# Designing an antibody against Veg protein

The target is Veg protein from Bacillota: MPDYNAIGEIKDSLEQCVGKKIKLKANGGRKKVIEKEGILENTYPSLFIIRVDESSFSQRFTFNYADVLTKTVELTLIDDKQWNLAAK

The starting antibody Fv, with heavy (HC) and light (LC) chains each numbered sequentially, is: VH: EVQLQQSGAELVKPGASVKISCKASGYTFILYYTNWVKQSRGKSLEWIGYIEPYNRETNYNQRFKGKATLTVDKSSSTAYIQLNSLTSEDSAVYYCARGSLLLKMTMEYWGQGTSVTVSS VL: DIVMTQTTSSLSASLGDRVTISCRASQDIDNYLNWYQQKPDGTVKLLLYYASNLHSGVPSRFSGSGSGTDYSLTISNLEPEDIATYYCQQGDDTPYTFGGGTKLEIK

Predicted starting complex, target first:
């Protein structure tokens, strides 16, 4: 019951941050830590997507809200302004 | 309403230990980091460390390793700091403070503070 | 450790004045800079986070600016309730560190 309430709170908070810059820190396997800066592109009922723009392509990372609770992924707001979602 | 209620003032002898509680209400306790901050009389604020209550993971300011121990009780939504081997240099006001969800370093809500006086 | 410096330890101003409190970091802190108000009774409240974002319930006469190593807090139209000590704090790297504080008195 506490975990379900926490998942909803995470989802609601992330919904307010769609379009904002987010730093993500996640395990990349073999104990590698992946640190990337991206845009919280969208939230969905069970997952959210962070888009990281590279020099010649965009990379999308998909996470469940539980990943934030367990610290499997750590998210840090970089700034509070909206970024244009139309990527090139 | 987010509220952090700390235990009352402590007057203790050198060499003793003290445990300060910080009871949280108005938010989902396991979701947020709890920071602890020390303020000696007439001085600035000094970060002691934080605890992440879901995994009970801690991060301490090196200056407080061995002095302070941070714990949580999830069932009572309470964070604790234990201070060991007290000396007069430990006399201070101790605050708990809740981090923001996406900004754990931003101490969004603070307890009222707990005064610890170590008498010589 | 990142050293936070508030060179003005106290200042005195009149009601209605505009004051600016400076804070310098010993290295770039990427706008992870918070401002706190501590009232004489010891009550501490967050004013601004991430250099310039106003925390919920904080009057708009408070504003923040800066980047890199240099940051400032501006209080417009001073009111009697603004008597307090103001601290900056960096959150870029642990240990998180505070400036020495700037005590504001209203004459």

All structures here are computed, and every gain, loss or tie in binding is a prediction rather than a measurement.

## 1. HC position 32

What comes of arginine in place of HC Tyr32, in CDR-H1? The calculation disfavors it, so the starting design remains the template on which candidates are built. Tyrosine lies against the target's helical Glu9 and hydrogen-bonds to it. Arginine could in principle pair with that acid, but this candidate has no reliable modelled placement, leaving the cause uncertain.

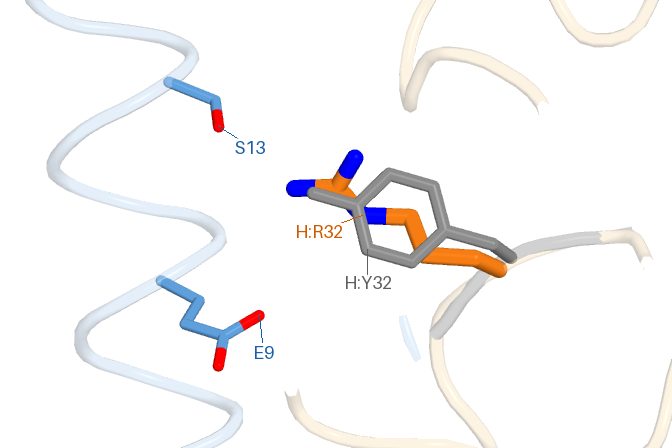
Arginine (orange) in place of HC Tyr32 (gray), with target Glu9 and Ser13 (blue). In every panel, a dashed line is a polar contact in that particular model; the discussion ignores those that don't recur across predictions.

## 2. LC position 53

How does aspartate fare in place of LC Asn53, in CDR-L2? The calculation is about neutral, and the template stays. Both side chains rest against the target's loop residue Asp80. Aspartate brings like charges close together, yet keeps asparagine's size and shape, which may matter more here.

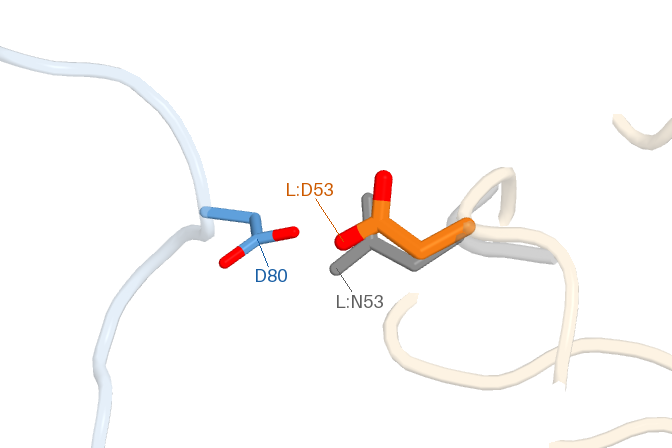
Aspartate in place of LC Asn53, with target Asp80.

## 3. HC position 103

What about asparagine in place of HC Leu103, in CDR-H3? This replacement is favored by the calculation, and the candidate becomes the template. Leucine packs against Leu77 in a target strand, whereas asparagine hydrogen-bonds to that residue's backbone. An amide is a natural partner for exposed backbone groups, which may explain the gain. Other contacts shift too: HC Glu52 gains a salt bridge to target Lys71, while LC Tyr50 loses its bond to the target's Ile78 backbone.

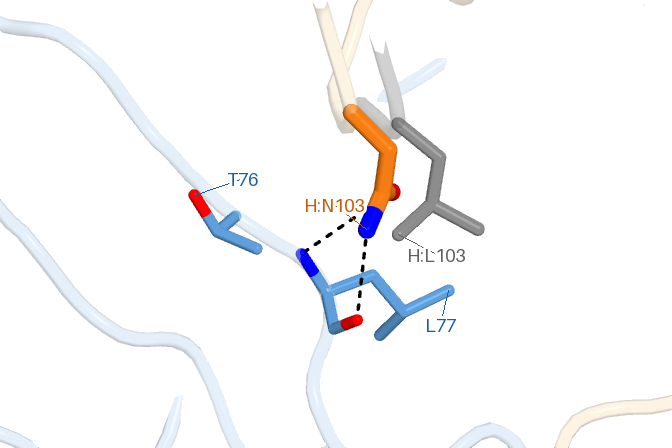
Asparagine in place of HC Leu103, with target Thr76 and Leu77.

## 4. HC position 32

On this template, what does arginine do in place of HC Tyr32? It is strongly disfavored. A salt bridge to target Glu9 forms, but tyrosine's packing and hydrogen bond go, as does the bond from the HC Thr28 backbone to the same glutamate. Pairing charges apparently cannot make up for the ring's fit.

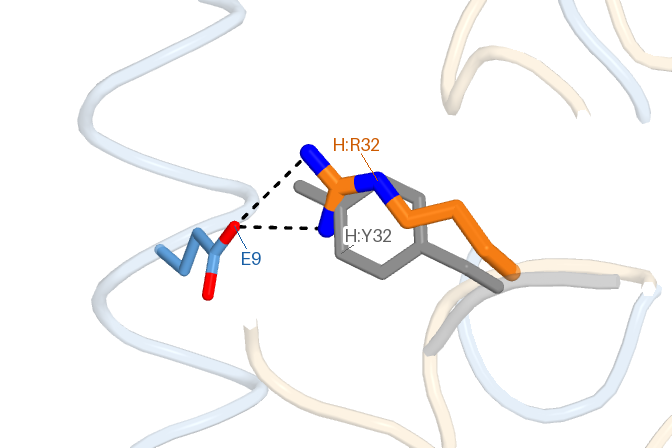
Arginine in place of HC Tyr32, with target Glu9.

## 5. HC position 105

What happens with glycine in place of HC Met105, in CDR-H3? The calculation disfavors the candidate. Methionine only grazes target Thr76, and glycine makes no lasting contact. More tellingly, HC Leu102 loses its backbone bond to Thr76 and its packing against target Leu77. Glycine's flexibility may loosen the loop that presents it.

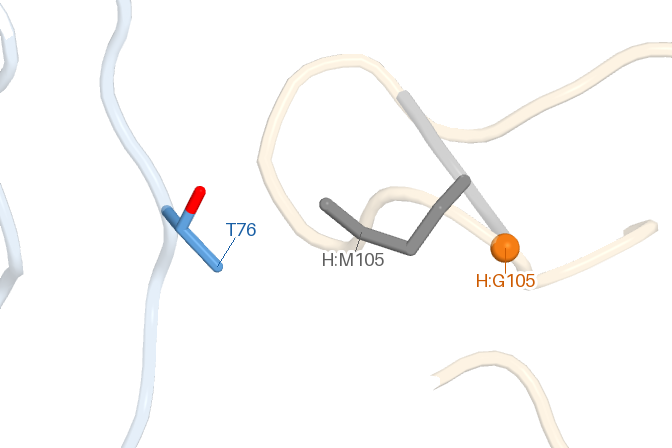
Glycine in place of HC Met105, with target Thr76.

## 6. HC position 31

Does isoleucine in place of HC Leu31, in CDR-H1, make a difference? The calculation favors it, and it joins HC Asn103 in the template. Isoleucine keeps leucine's contacts with the target's helical Ala6, Glu9 and Ile10, and also reaches Leu69, whose backbone now bonds to HC Asn55. Although the HC Glu52 salt bridge disappears, the differently branched side chain seems to fit this largely nonpolar patch better.

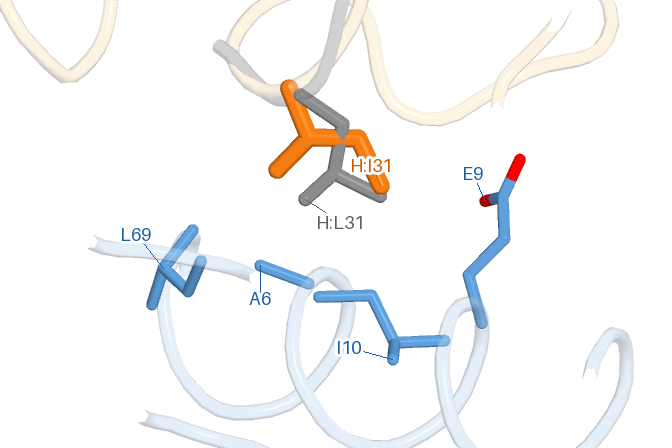
Isoleucine in place of HC Leu31, with target Ala6, Glu9, Ile10 and Leu69.

## 7. HC position 31

And threonine in place of HC Ile31? That is heavily disfavored by the calculation. Of isoleucine's target partners, only Ile10 remains, and new polar contacts elsewhere do not compensate. Threonine branches like isoleucine but is smaller and polar, suggesting that branching helps only with enough hydrophobic bulk.

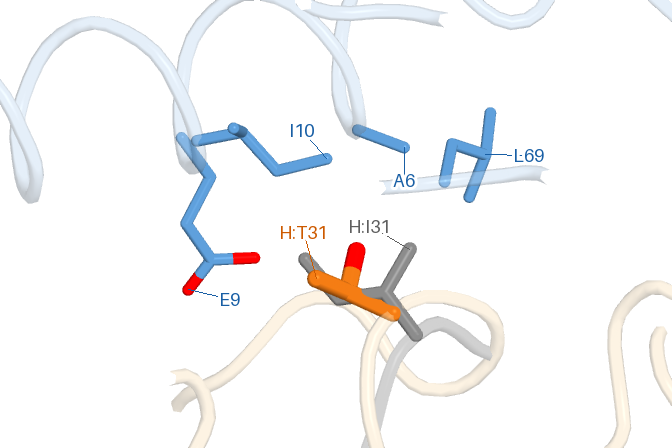
Threonine in place of HC Ile31, with target Ala6, Glu9, Ile10 and Leu69.

## 8. HC position 32

With isoleucine next door, how does arginine fare in place of HC Tyr32? The calculation again disfavors it. A salt bridge to target Glu9 replaces the ring's packing and hydrogen bond, and HC Asn103 stops packing against target Leu77. The preference for tyrosine holds across these templates.

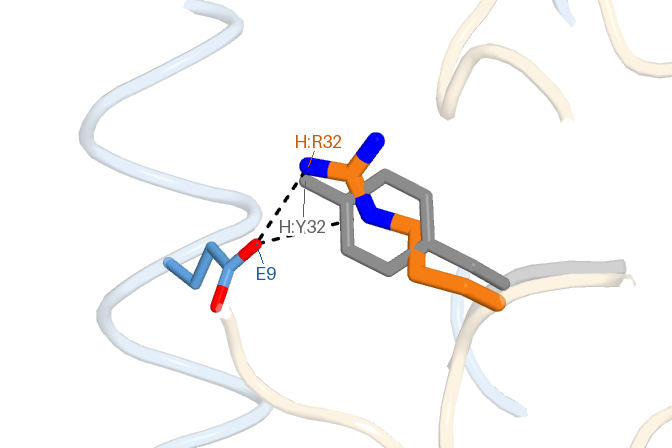
Arginine in place of HC Tyr32, with target Glu9.

## 9. HC position 102

What follows from lysine in place of HC Leu102, in CDR-H3? This candidate is sharply disfavored. Leucine nestles against target Leu14 and Leu75, bridging a helix and a strand. The lysine variant cannot be positioned with confidence, so its contacts are unknown, but burying a charge among leucines would plausibly be costly.

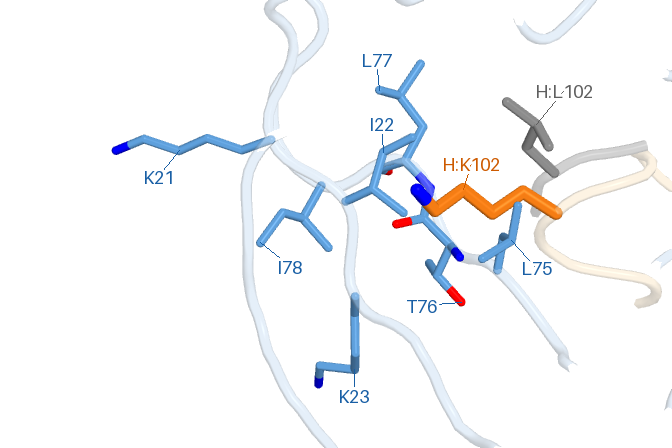
Lysine in place of HC Leu102, overlaid on the template's pose, with target Lys21 to Lys23 and Leu75 to Ile78.

## 10. LC position 50

How is lysine received in place of LC Tyr50, in CDR-L2? The calculation disfavors it by a wide margin. Packing against target Ile78 gives way to a hydrogen bond with its backbone, while HC Asn103 loses its hold on target Leu77. Losing nonpolar contact and disturbing that neighbor probably outweigh the new bond.

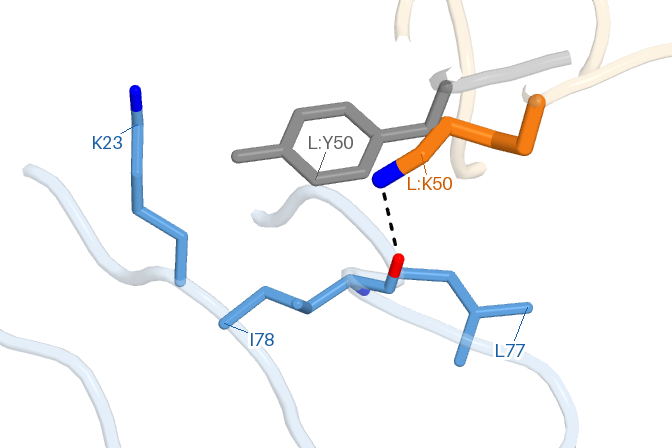
Lysine in place of LC Tyr50, with target Lys23, Leu77 and Ile78.

## 11. LC position 50

What of isoleucine in place of LC Tyr50? It is neither favored nor disfavored, so tyrosine stays. Isoleucine keeps the contact with target Ile78 and adds Leu77 and Asp79. The salt bridge from LC Asp30 to target Lys23 disappears, as it also does with lysine, so that loss alone is unlikely to explain lysine's result. This position seems to need nonpolar surface, aromatic or not.

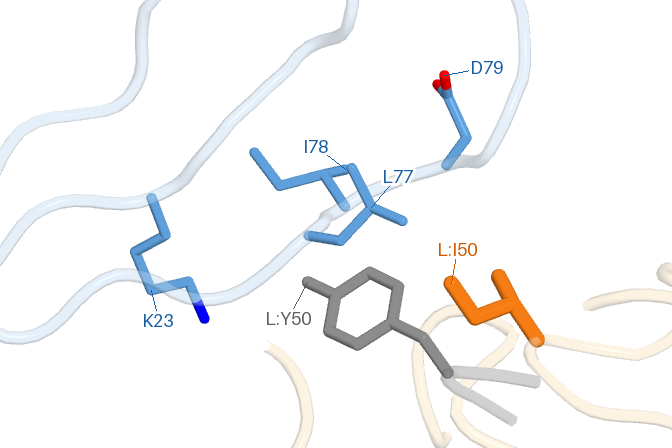
Isoleucine in place of LC Tyr50, with target Lys23, Leu77, Ile78 and Asp79.

## 12. HC position 102

What does phenylalanine bring in place of HC Leu102? The calculation finds little to choose between them, and leucine is kept. The ring retains target Leu14 and Leu75 and reaches Ser13 and Cys17, while the residue's backbone bonds to that of target Leu77. The site appears to accept a larger hydrophobic group without rewarding it.

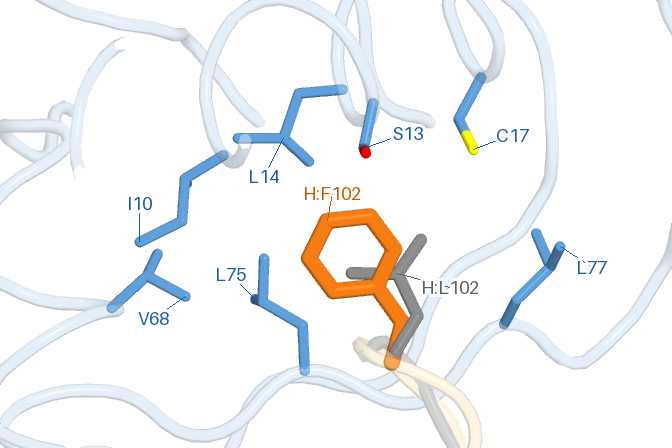
Phenylalanine in place of HC Leu102, with target Ile10, Ser13, Leu14, Cys17, Val68, Leu75 and Leu77.

## 13. HC position 28

Where does asparagine in place of HC Thr28, in CDR-H1, lead? Predicted binding is essentially unchanged, and the template stands. Threonine's packing on target Ala6 and its side-chain bond to Glu9 are lost, but the backbone bond to Glu9 survives. Those side-chain contacts therefore seem to contribute little.

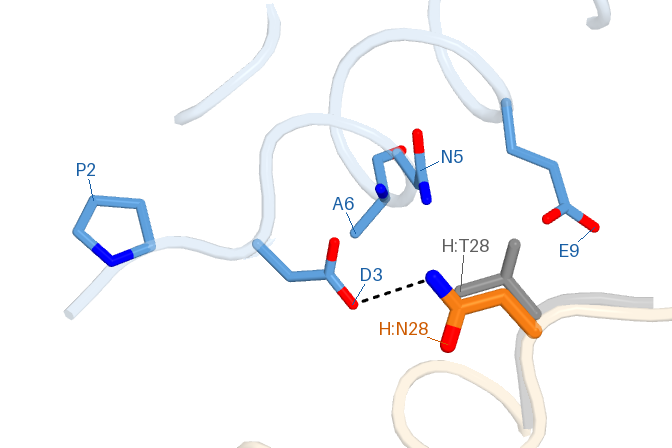
Asparagine in place of HC Thr28, with target Pro2, Asp3, Asn5, Ala6 and Glu9.

## 14. LC position 49

What is the effect of lysine in place of LC Tyr49, a framework residue? The replacement is strongly disfavored by the calculation. Tyrosine leans on target Leu77, whereas lysine finds no stable partner, and contacts also rearrange around CDR-H1. A broad ring probably covers that leucine better than a flexible, charged chain can.

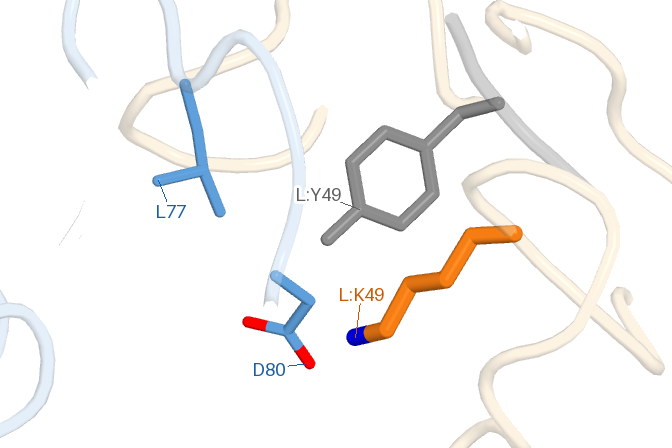
Lysine in place of LC Tyr49, with target Leu77 and Asp80.

## 15. LC position 53

How about tyrosine in place of LC Asn53? The calculation markedly disfavors it. Both residues touch target Asp80, so the local contact does not explain the drop. Farther away, HC Ile31 loses target Leu69 and HC Leu101 loses target Ile10. Since aspartate is tolerated, the ring's bulk may be shifting the antibody.

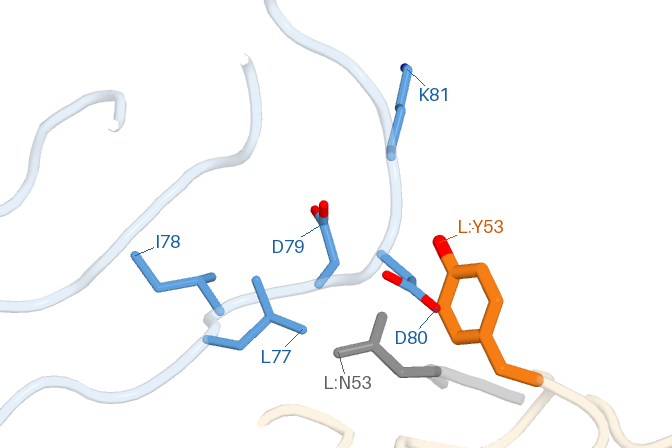
Tyrosine in place of LC Asn53, with target Leu77, Ile78, Asp79, Asp80 and Lys81.

## 16. HC position 104

What results from tryptophan in place of HC Lys104, in CDR-H3? A steep loss is predicted, with the candidate strongly disfavored. Lysine forms a salt bridge with Glu74 on the target strand, while tryptophan merely lies against it. Unlike at Glu9, charge pairing appears to be what this glutamate needs.

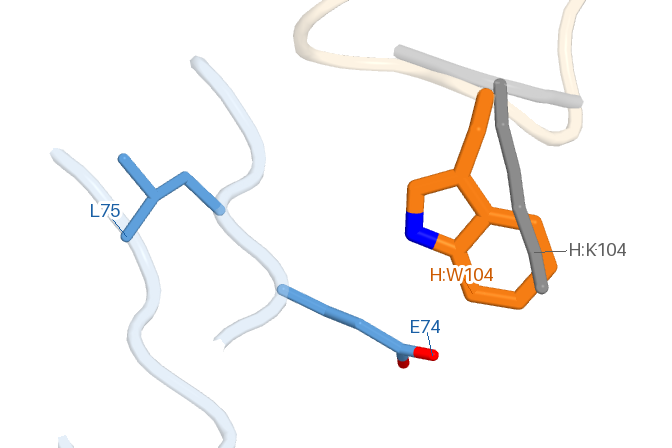
Tryptophan in place of HC Lys104, with target Glu74 and Leu75.

## 17. HC position 33

How does serine compare in place of HC Tyr33, in CDR-H1? It is disfavored by the calculation, and tyrosine remains. The ring packs against the target's loop residue Lys71, whereas serine has no persistent contact. Serine keeps a hydroxyl but is probably too short to reach the lysine.

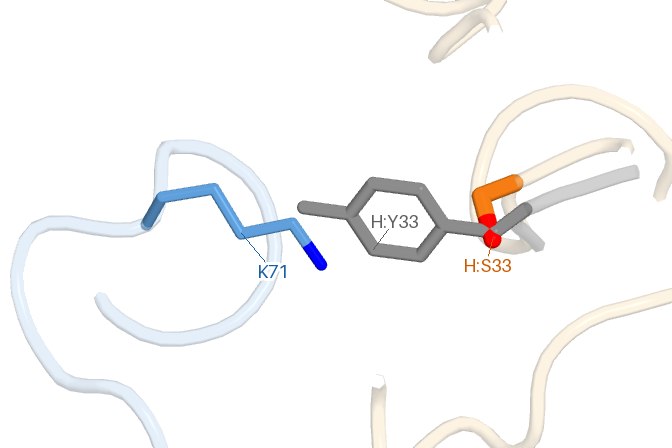
Serine in place of HC Tyr33, with target Lys71.

## What the predictions favor

The best design carries asparagine in place of HC Leu103 and isoleucine in place of HC Leu31. The calculation strongly favors it over the start, and its interface is modelled with moderate confidence.

Its sequence is: VH: EVQLQQSGAELVKPGASVKISCKASGYTFIIYYTNWVKQSRGKSLEWIGYIEPYNRETNYNQRFKGKATLTVDKSSSTAYIQLNSLTSEDSAVYYCARGSLLNKMTMEYWGQGTSVTVSS VL: DIVMTQTTSSLSASLGDRVTISCRASQDIDNYLNWYQQKPDGTVKLLLYYASNLHSGVPSRFSGSGSGTDYSLTISNLEPEDIATYYCQQGDDTPYTFGGGTKLEIK

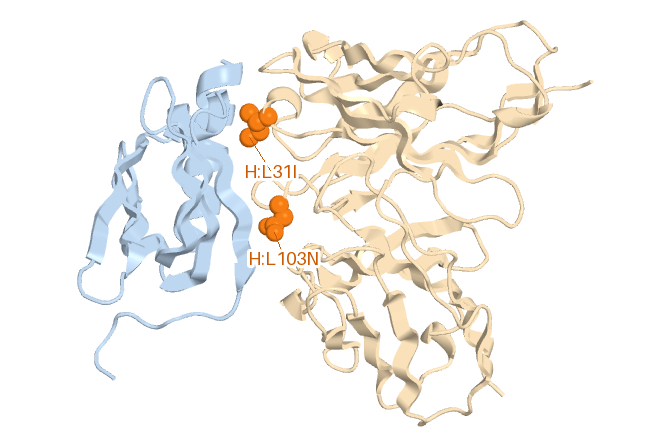
The final complex, with the target pale blue, the antibody pale orange and the side chains that differ from the start as orange spheres.

The predictions favor well-fitted hydrophobic side chains on the target's nonpolar patches: isoleucine at HC 31 against Ala6, Ile10 and Leu69, leucine or phenylalanine at HC 102 against Leu14 and Leu75, and tyrosine or isoleucine at LC 50 against Ile78. Tyrosines are preferred at HC 32, HC 33 and LC 49, meeting target Glu9, Lys71 and Leu77 respectively. Along the target strand, they favor asparagine at HC 103 for the Leu77 backbone and lysine at HC 104 for Glu74.

They argue against positive charges at HC 32, HC 102, LC 49 and LC 50, against trimming HC 31, HC 33 or HC 105, and against bulky rings at HC 104 or LC 53. Neither an added salt bridge nor broader contact is enough by itself to improve predicted binding to this target.